Minibinder variants against an AMMECR1 domain-containing protein from Trebouxiophyceae

Target sequence: MPFTAWLCVWCSPLFVTWNKQSRRGQRLRGCIGTLEPRHLHTALRDYALTSALRDRRFEPVSHREVASLSCKVSMLCAFEQASSWMDWTVGIHGLIIDFFVARCQRSATFLPEVAGHERWTREETIDSLIAKAGYVGPVTPALRASLTVTRYQSSAASLTYDQYCAAAQPAAARVQPAGGMTVTVPA

Starting binder, 63 residues: DPDLLSDDELDELMRYYRKNPDYEPYFSYEKNPDDKTRYVVTFRSKKGDYKQYRYKGKIEIFQ

Here is the predicted structure of the unmutated complex.
């Protein structure tokens, strides 16, 4: 008998992020994901490709760029309804907001690292997320108070291209990264 | 619907605005009591100018 409950244990919401090395440091190259739990084996491959090739904010990744990329996989967990738009912690929580404007529901999300990377306060983060949801007006205290806020956490791991190449070598030739984060990329 | 983008029109707009460093694209989910799936695509400048379009197709969730 199939154990569908076992398959659900291997399901997670996830994002795959590609960053590109350049003379100015690391830059976002593509980041696509889902807030719905997906089976990790299938979803990792699908979102790795989608983030590289079908993030409409960017041209598709070209073959010659691959060596300058790093990959981050973020698995989302610990979803909680926040008691207010302030009930979350910069550097720990990602956010989903939901609200209505002119009878249209709007929604947007930031992964946990966004607010800290931008050095935003909680208010600045919420206001930026409202803008990301397509709202184009003054952000009032009443609007912030009206948000439905879900906070969540992520478990993330990343690999550079060089780390991937080292891990893909035959075991006898493999070199272990110093103090390193290890990312397993399923087939 | 003259305000609704096709897939090709969205791709063309994304290409155009990608070459315009003053604007960044934002995608938001539009939902109403009828549970229609439609996205609002907003191109917003650093100065606060914006242009909005609608799109009824698949937009993947992005960071």
């Amino acid at each position: 008998m199939p154990f569908t409950a076992w398959l659900c244990v291997w399901c997670s919401p996830l994002f795959v992020t590609w960053n590109k090395q350049s003379r100015r440091g690391q830059r976002l190259r593509g980041c696509i994901g889902t807030l719905e739990p997906r089976h990790l084996h299938t979803a990792l491959r699908d979102y790795a490709l989608t983030s590289a090739l079908r993030d409409r904010r960017f041209e598709p990744v070209s073959h010659r760029e691959v060596a300058s990329l790093s990959c981050k996989v973020s698995m989302l967990c610990a979803f909680e309804q926040a008691s207010s738009w302030m009930d979350w912690t910069v550097g720990i929580h990602g956010l989903i907001i939901d609200f209505f404007v002119a009878r249209c529901q709007r929604s947007a999300t930031f992964l946990p690292e966004v607010a800290g990377h931008e050095r935003w306060t909680r208010e600045e983060t919420i206001d930026s997320l409202i803008a990301k949801a397509g709202y184009v007006g003054p952000v009032t205290p009443a609007l912030r108070a009206s948000l439905t806020v879900t906070r969540y956490q992520s478990s993330a791991a990343s690999l550079t291209y060089d780390q991937y190449c080292a891990a893909a070598q035959p075991a006898a030739a493999r070199v272990q990264p110093a103090g390193g984060m290890t990312v397993t990329v399923p087939a | 619907d003259p305000d609704l983008l096709s897939d090709d029109e969205l791709d063309e707009l994304m290409r155009y605005y990608r070459k315009n460093p003053d604007y960044e694209p934002y995608f938001s989910y539009e939902k109403n009591p009828d549970d229609k799936t439609r996205y609002v695509v907003t191109f917003r400048s650093k100065k606060g100018d914006y242009k909005q379009y609608r799109y009824k197709g698949k937009i993947e969730i992005f960071q």

The binder's first helix lies against a charged target loop containing R56, R57 and E59. Its strands meet target R106 and the target stretch from A131 to V136. Its C-terminal tail pairs with the backbone of target G33, among the hydrophobic target side chains F15, I32, L35 and L111.

All structures and outcomes here come from computation, not from experiment. Each variant is compared with the baseline, the best design up to that point. Residues belong to the binder unless marked as the target's.

1. I61V and F62Y alter the tail, where I61 touches target F15 and L35, and F62 touches target R57 and K132. The modelled interface improves greatly, and both mutations enter the baseline. The new residues keep the same partners and backbone hydrogen bonds, while F27 gains contact with target R57. These small differences do not explain so large a gain, and neither mutation can be credited alone.

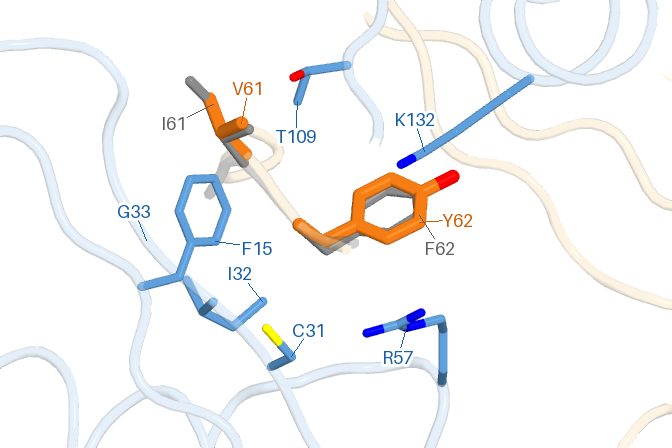
I61V and F62Y near target F15, G33, R57 and K132, with old side chains gray, new ones orange and target residues blue. Throughout, dashed lines are the polar contacts of just the one model drawn; the text follows the consensus of the predictions, so the two can differ.

2. E60Y replaces a tail glutamate resting against target I32. Computed binding goes down sharply. The tyrosine touches target I32 and T50, but F27 leaves target R57. Losing a negative charge at an arginine-rich site may be costly, or the ring may displace the tail.

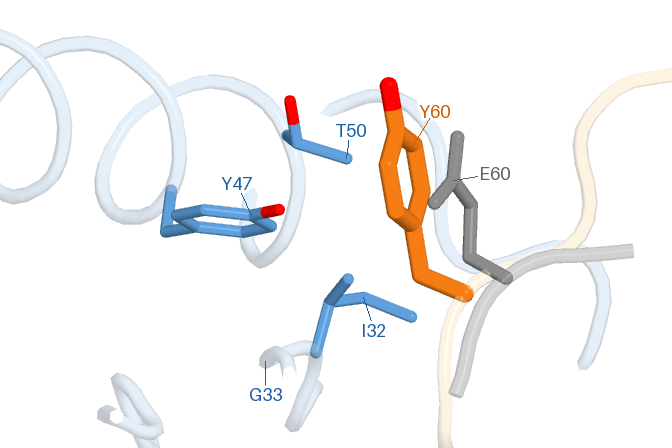
E60Y beside target I32, Y47 and T50.

3. Y29W enlarges a first-strand residue touching target S107, and V61I lengthens the side chain against target F15 and L35. The pair is predicted to be neutral, so the baseline stands. W29 reaches target L35, I96, S107, A108 and T109 and pairs with the backbone of target S107. However, I61 loses target L35, other tail contacts lapse, and binder R54 approaches the similarly charged target R106. Gains and losses may cancel.

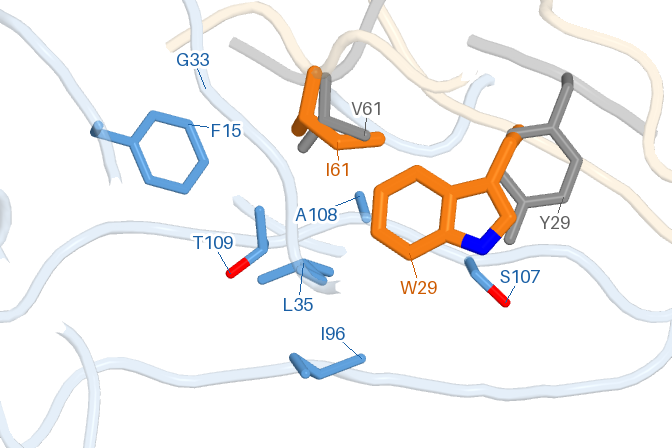
Y29W and V61I among target F15, L35, I96 and S107 to T109.

4. E30Y and K31R change the first strand, where E30 forms a salt bridge with target R106 and K31 pairs with the backbone of target Q105. The variant is expected to reduce affinity. R31 keeps the backbone bond, while Y30 lies against target C104 and R106 with no charge to offer. The missing salt bridge is a plausible cause, though the mutations are not separated.

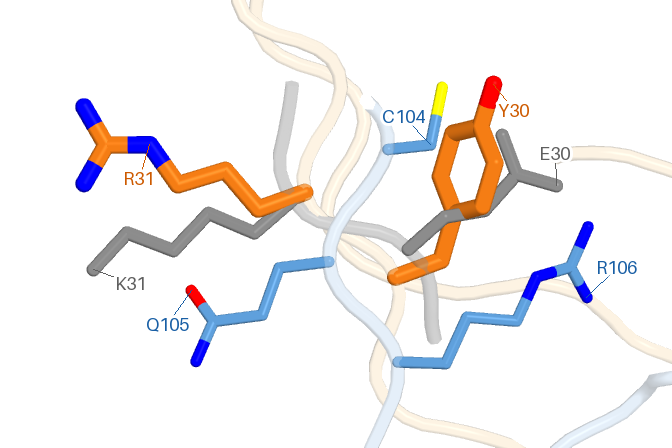
E30Y and K31R alongside target C104, Q105 and R106.

5. Y26D replaces a first-strand ring lying on target K132, together with Y29W beside target S107 and V61I beside target F15 and L35. The combination is predicted to be beneficial and becomes the baseline. W29 again makes broad contact, I61 keeps both partners, and S28 gains a hydrogen bond to the backbone of target K132. Only Y26D distinguishes this from variant 3, so it makes the difference in this background. D26 still touches target K132, and its negative charge probably suits the lysine.

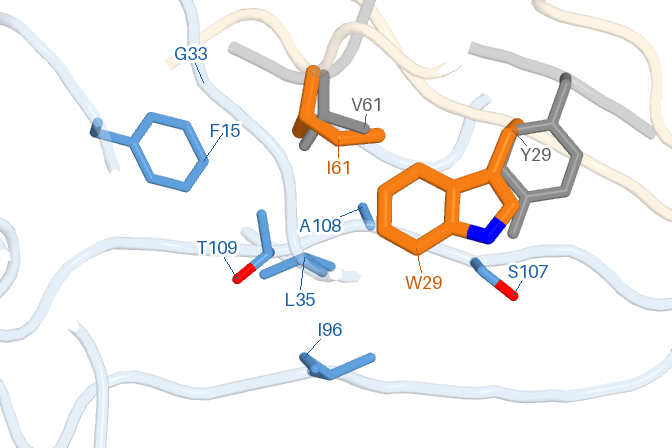
Y29W and V61I with target F15, G33, L35, I96 and S107.

6. N32D puts a charge on a first-strand residue that only grazes target R103 and C104. It is predicted to be strongly deleterious. The binder can no longer be placed reliably on the target, and the sparse contacts of N32 do not explain this sensitivity.

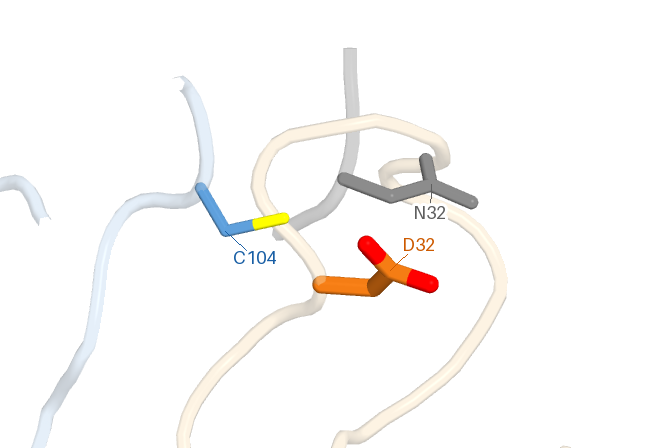
N32D near target C104, with the variant overlaid on the baseline pose.

7. Y50F removes a hydroxyl from a third-strand residue touching target V136. Y62N removes a tail ring that contacts target I32, D55 and R57 and hydrogen-bonds to target R56. The modelled interface deteriorates severely. F50 keeps its contact, whereas N62 makes only a backbone hydrogen bond to target K132, and F27 loses target R57. Lost packing at position 62 seems the likelier cause, although Y50F may contribute.

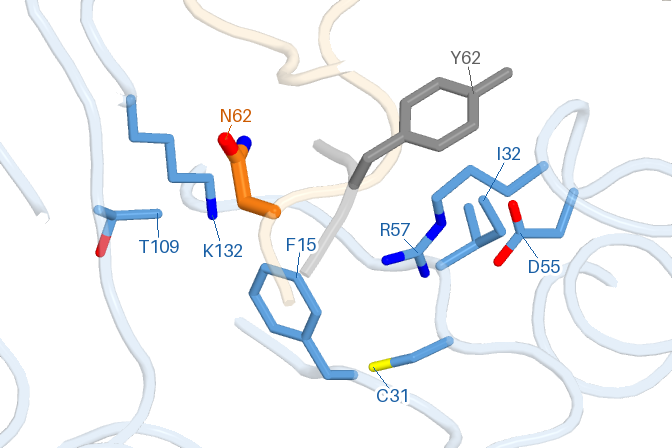
Y62N amid target I32, D55, R57 and K132.

8. D7P and E30V remove acids that form salt bridges with target R56 and R106, respectively, and I61A trims the side chain against target F15 and L35. Computed binding falls steeply. P7 has no lasting target contact, V30 touches target C104 instead, and A61 keeps its backbone bond but loses target L35. Lost charge pairs, thinner packing and a proline in the first helix could each play a part.

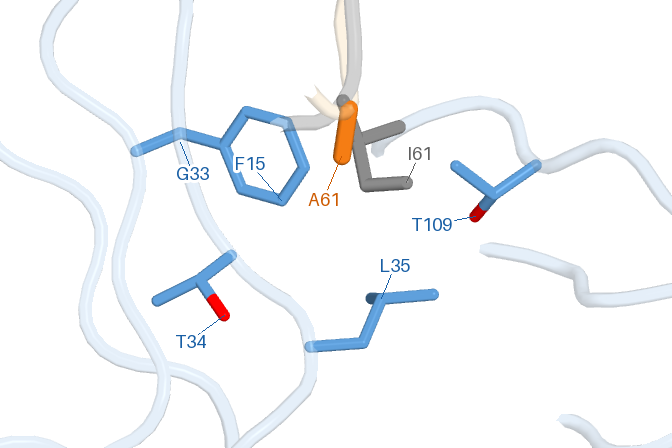
I61A next to target F15, G33 and L35.

9. S28N enlarges a first-strand serine that hydrogen-bonds to the backbone of target K132 and A133. The mutation is expected to reduce affinity greatly. N28 still touches target A133 but makes neither bond, and R18 loses contact with target R57. The longer amide probably cannot reproduce the geometry of the short hydroxyl side chain.

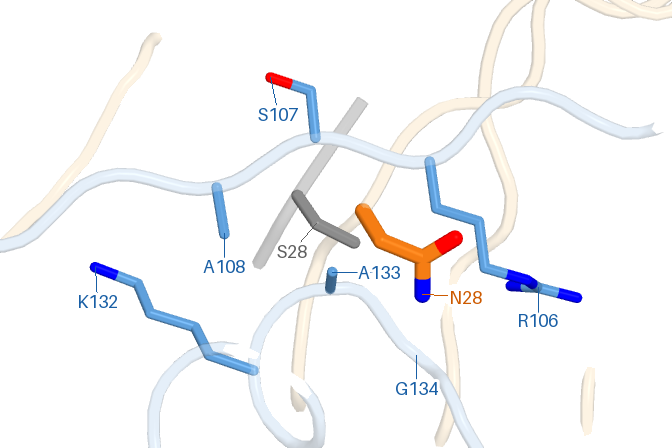
S28N near target S107, K132, A133 and G134.

10. W29Q removes the indole that spans target L35, I96 and S107 to T109. The modelled interface deteriorates. Q29 merely brushes target Q105, R106 and S107, and the backbone bond to target S107 is gone. This partly hydrophobic patch appears to prefer a broad ring to a flexible polar chain.

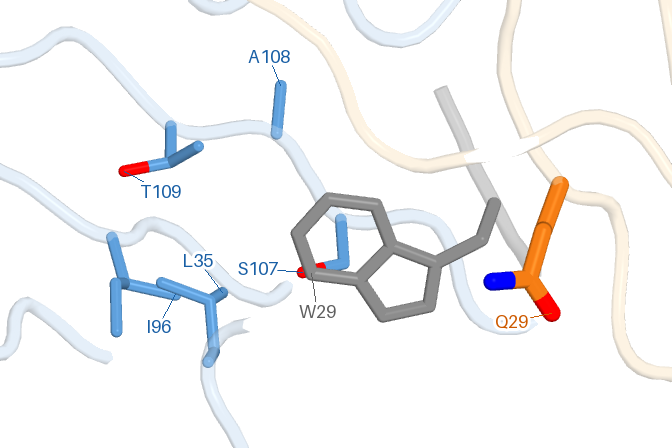
W29Q facing target L35, I96 and S107 to T109.

11. F27I, K31E and Q63H change the first strand and the terminus. F27 touches target R57, and K31 pairs with the backbone of target Q105. Q63 nestles among target F15, C31, F110 and L111, bonding to the target backbone. The set is predicted to be highly deleterious. No dependable bound arrangement emerges, so the loss cannot be traced to a particular mutation.

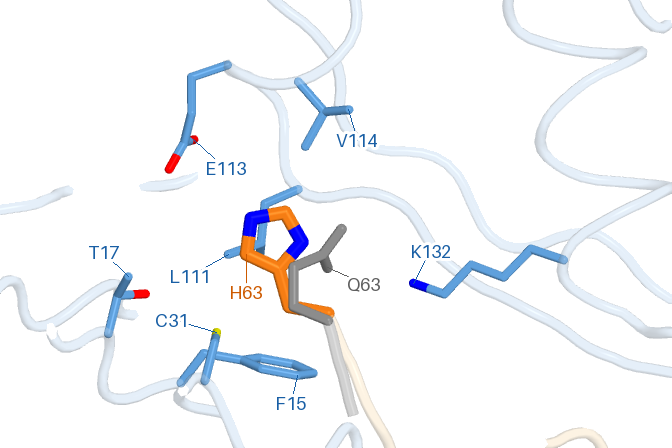
Q63H surrounded by target F15, C31, L111 and V114.

12. S28G removes the hydroxyl bonded to the backbone of target K132 and A133, while N32D changes a residue at the edge of target R103 and C104. Computed binding drops heavily, and the binder's placement becomes uncertain. N32D does this alone in variant 6, so little can be concluded about the glycine.

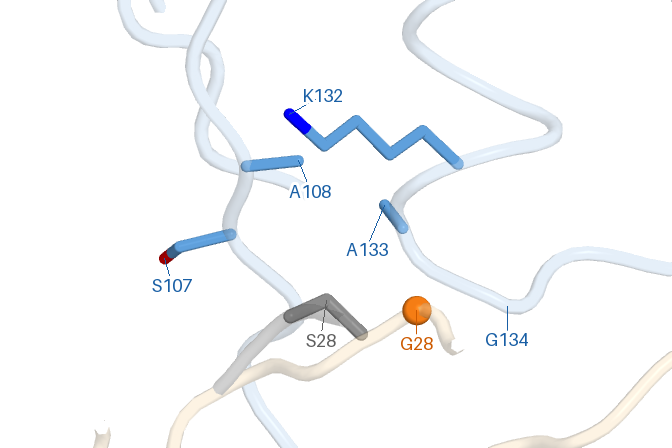
S28G near target K132, A133 and G134, superimposed on the baseline pose.

13. R44Y replaces a second-strand arginine that rests on target A131 and hydrogen-bonds to the backbone of target A131 and Y135. A large reduction in affinity is expected. The variant has no trustworthy docked position. Arginine can donate hydrogen bonds to separate backbone carbonyls at once, which a tyrosine hydroxyl probably cannot match here.

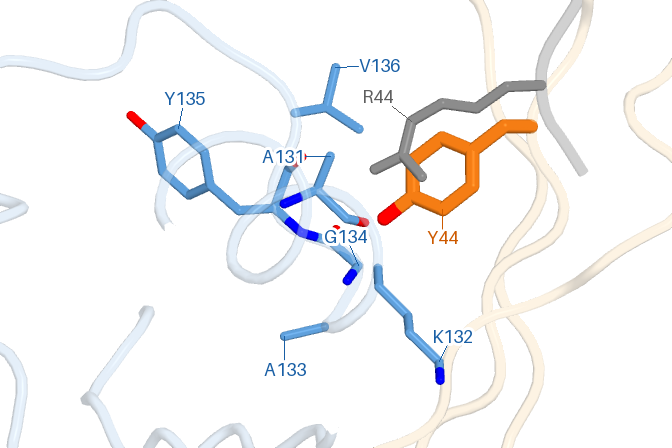
R44Y beside target A131 to V136, with the variant set onto the baseline pose.

14. L10H changes a first-helix leucine lying against target R56, and Y62M replaces the ring that engages target I32 and D55 to R57. The modelled interface deteriorates greatly, leaving no reliable new contacts to inspect. Both mutations may disturb the hold on the same target loop, but their shares are unknown.

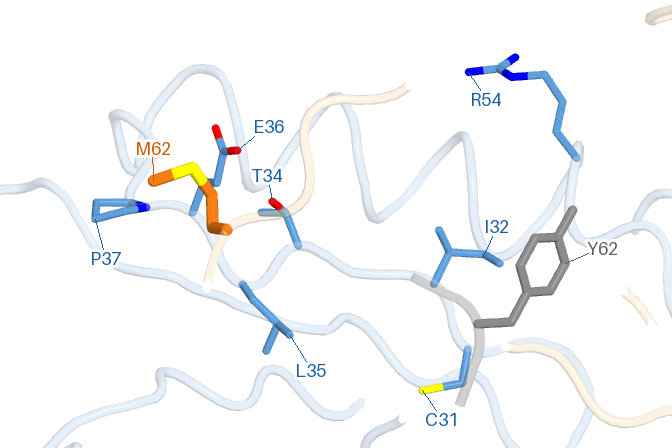
Y62M overlaid on the baseline pose, near target I32, T34, L35 and R54.

15. I59G removes a side chain at the start of the tail, where I59 touches target E36 and makes a backbone hydrogen bond to target Y47. The mutation is expected to enhance affinity and joins the baseline. G59 only skims target G33 and T34, so added contact does not explain the gain. Glycine may let the tail settle with less backbone strain.

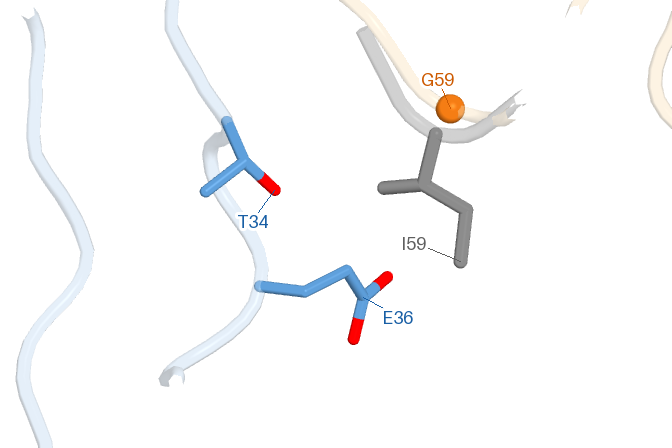
I59G close to target T34 and E36.

16. K31R, R44Y and E60I come together. K31 pairs with the backbone of target Q105, R44 bonds to the backbone of target A131 and Y135, and E60 touches target I32. Computed binding goes down, and the baseline is kept. R31 and I60 preserve their contacts, while Y44 holds target A131 but loses target Y135. That bond or the charge of E60 may matter. The contacts do not show why the penalty is milder than in variant 13.

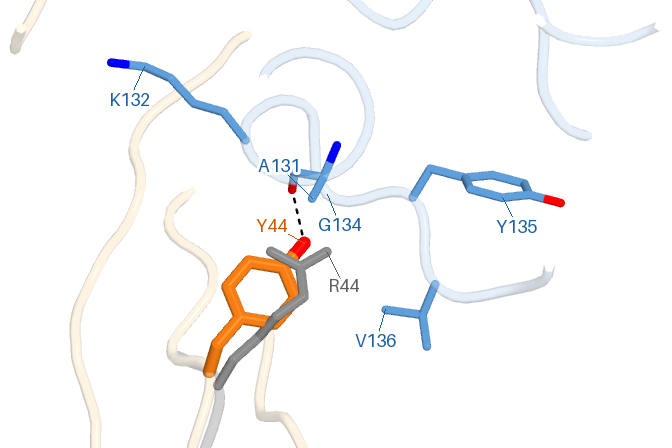
R44Y with target A131, G134 and Y135.

The best design overall is variant 15, which carries Y26D, Y29W, I59G and F62Y, with position 61 back at isoleucine. It is predicted to bind far better than the start.

Final sequence: DPDLLSDDELDELMRYYRKNPDYEPDFSWEKNPDDKTRYVVTFRSKKGDYKQYRYKGKGEIYQ

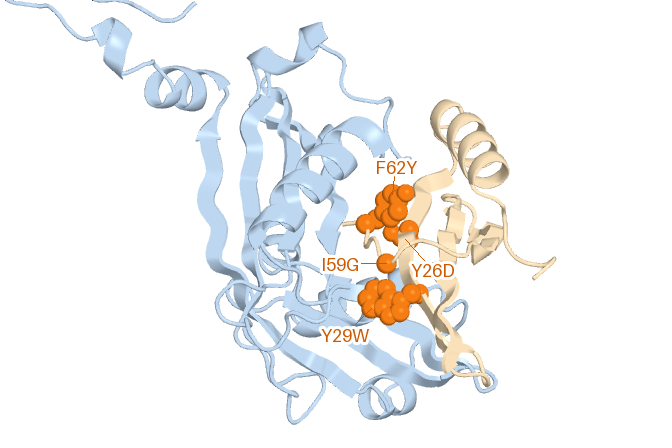
The final complex, with the target pale blue, the binder pale orange and side chains that differ from the start as orange spheres.

For this target, the predictions favor a first strand that pairs with the backbone of target Q105 and S107 and carries closely matched side chains. These are aspartate at 26 beside target K132, a small serine at 28 bonding to the target backbone, and a broad aromatic at 29 over target L35 and I96. They also favor arginine at 44, bridging target A131 and Y135, and asparagine over aspartate at 32.

In the tail, the preferred pattern is glycine at 59, glutamate at 60, a branched hydrophobic residue at 61, tyrosine at 62 and glutamine at 63. Support for positions 61 to 63 comes only from combined mutations, as does support for keeping acids opposite target R56 and R106. The predictions argue against asparagine at 28, glutamine at 29, aspartate at 32 and tyrosine at 44 or 60, and against combinations that strip away the salt bridges or the ring at 62.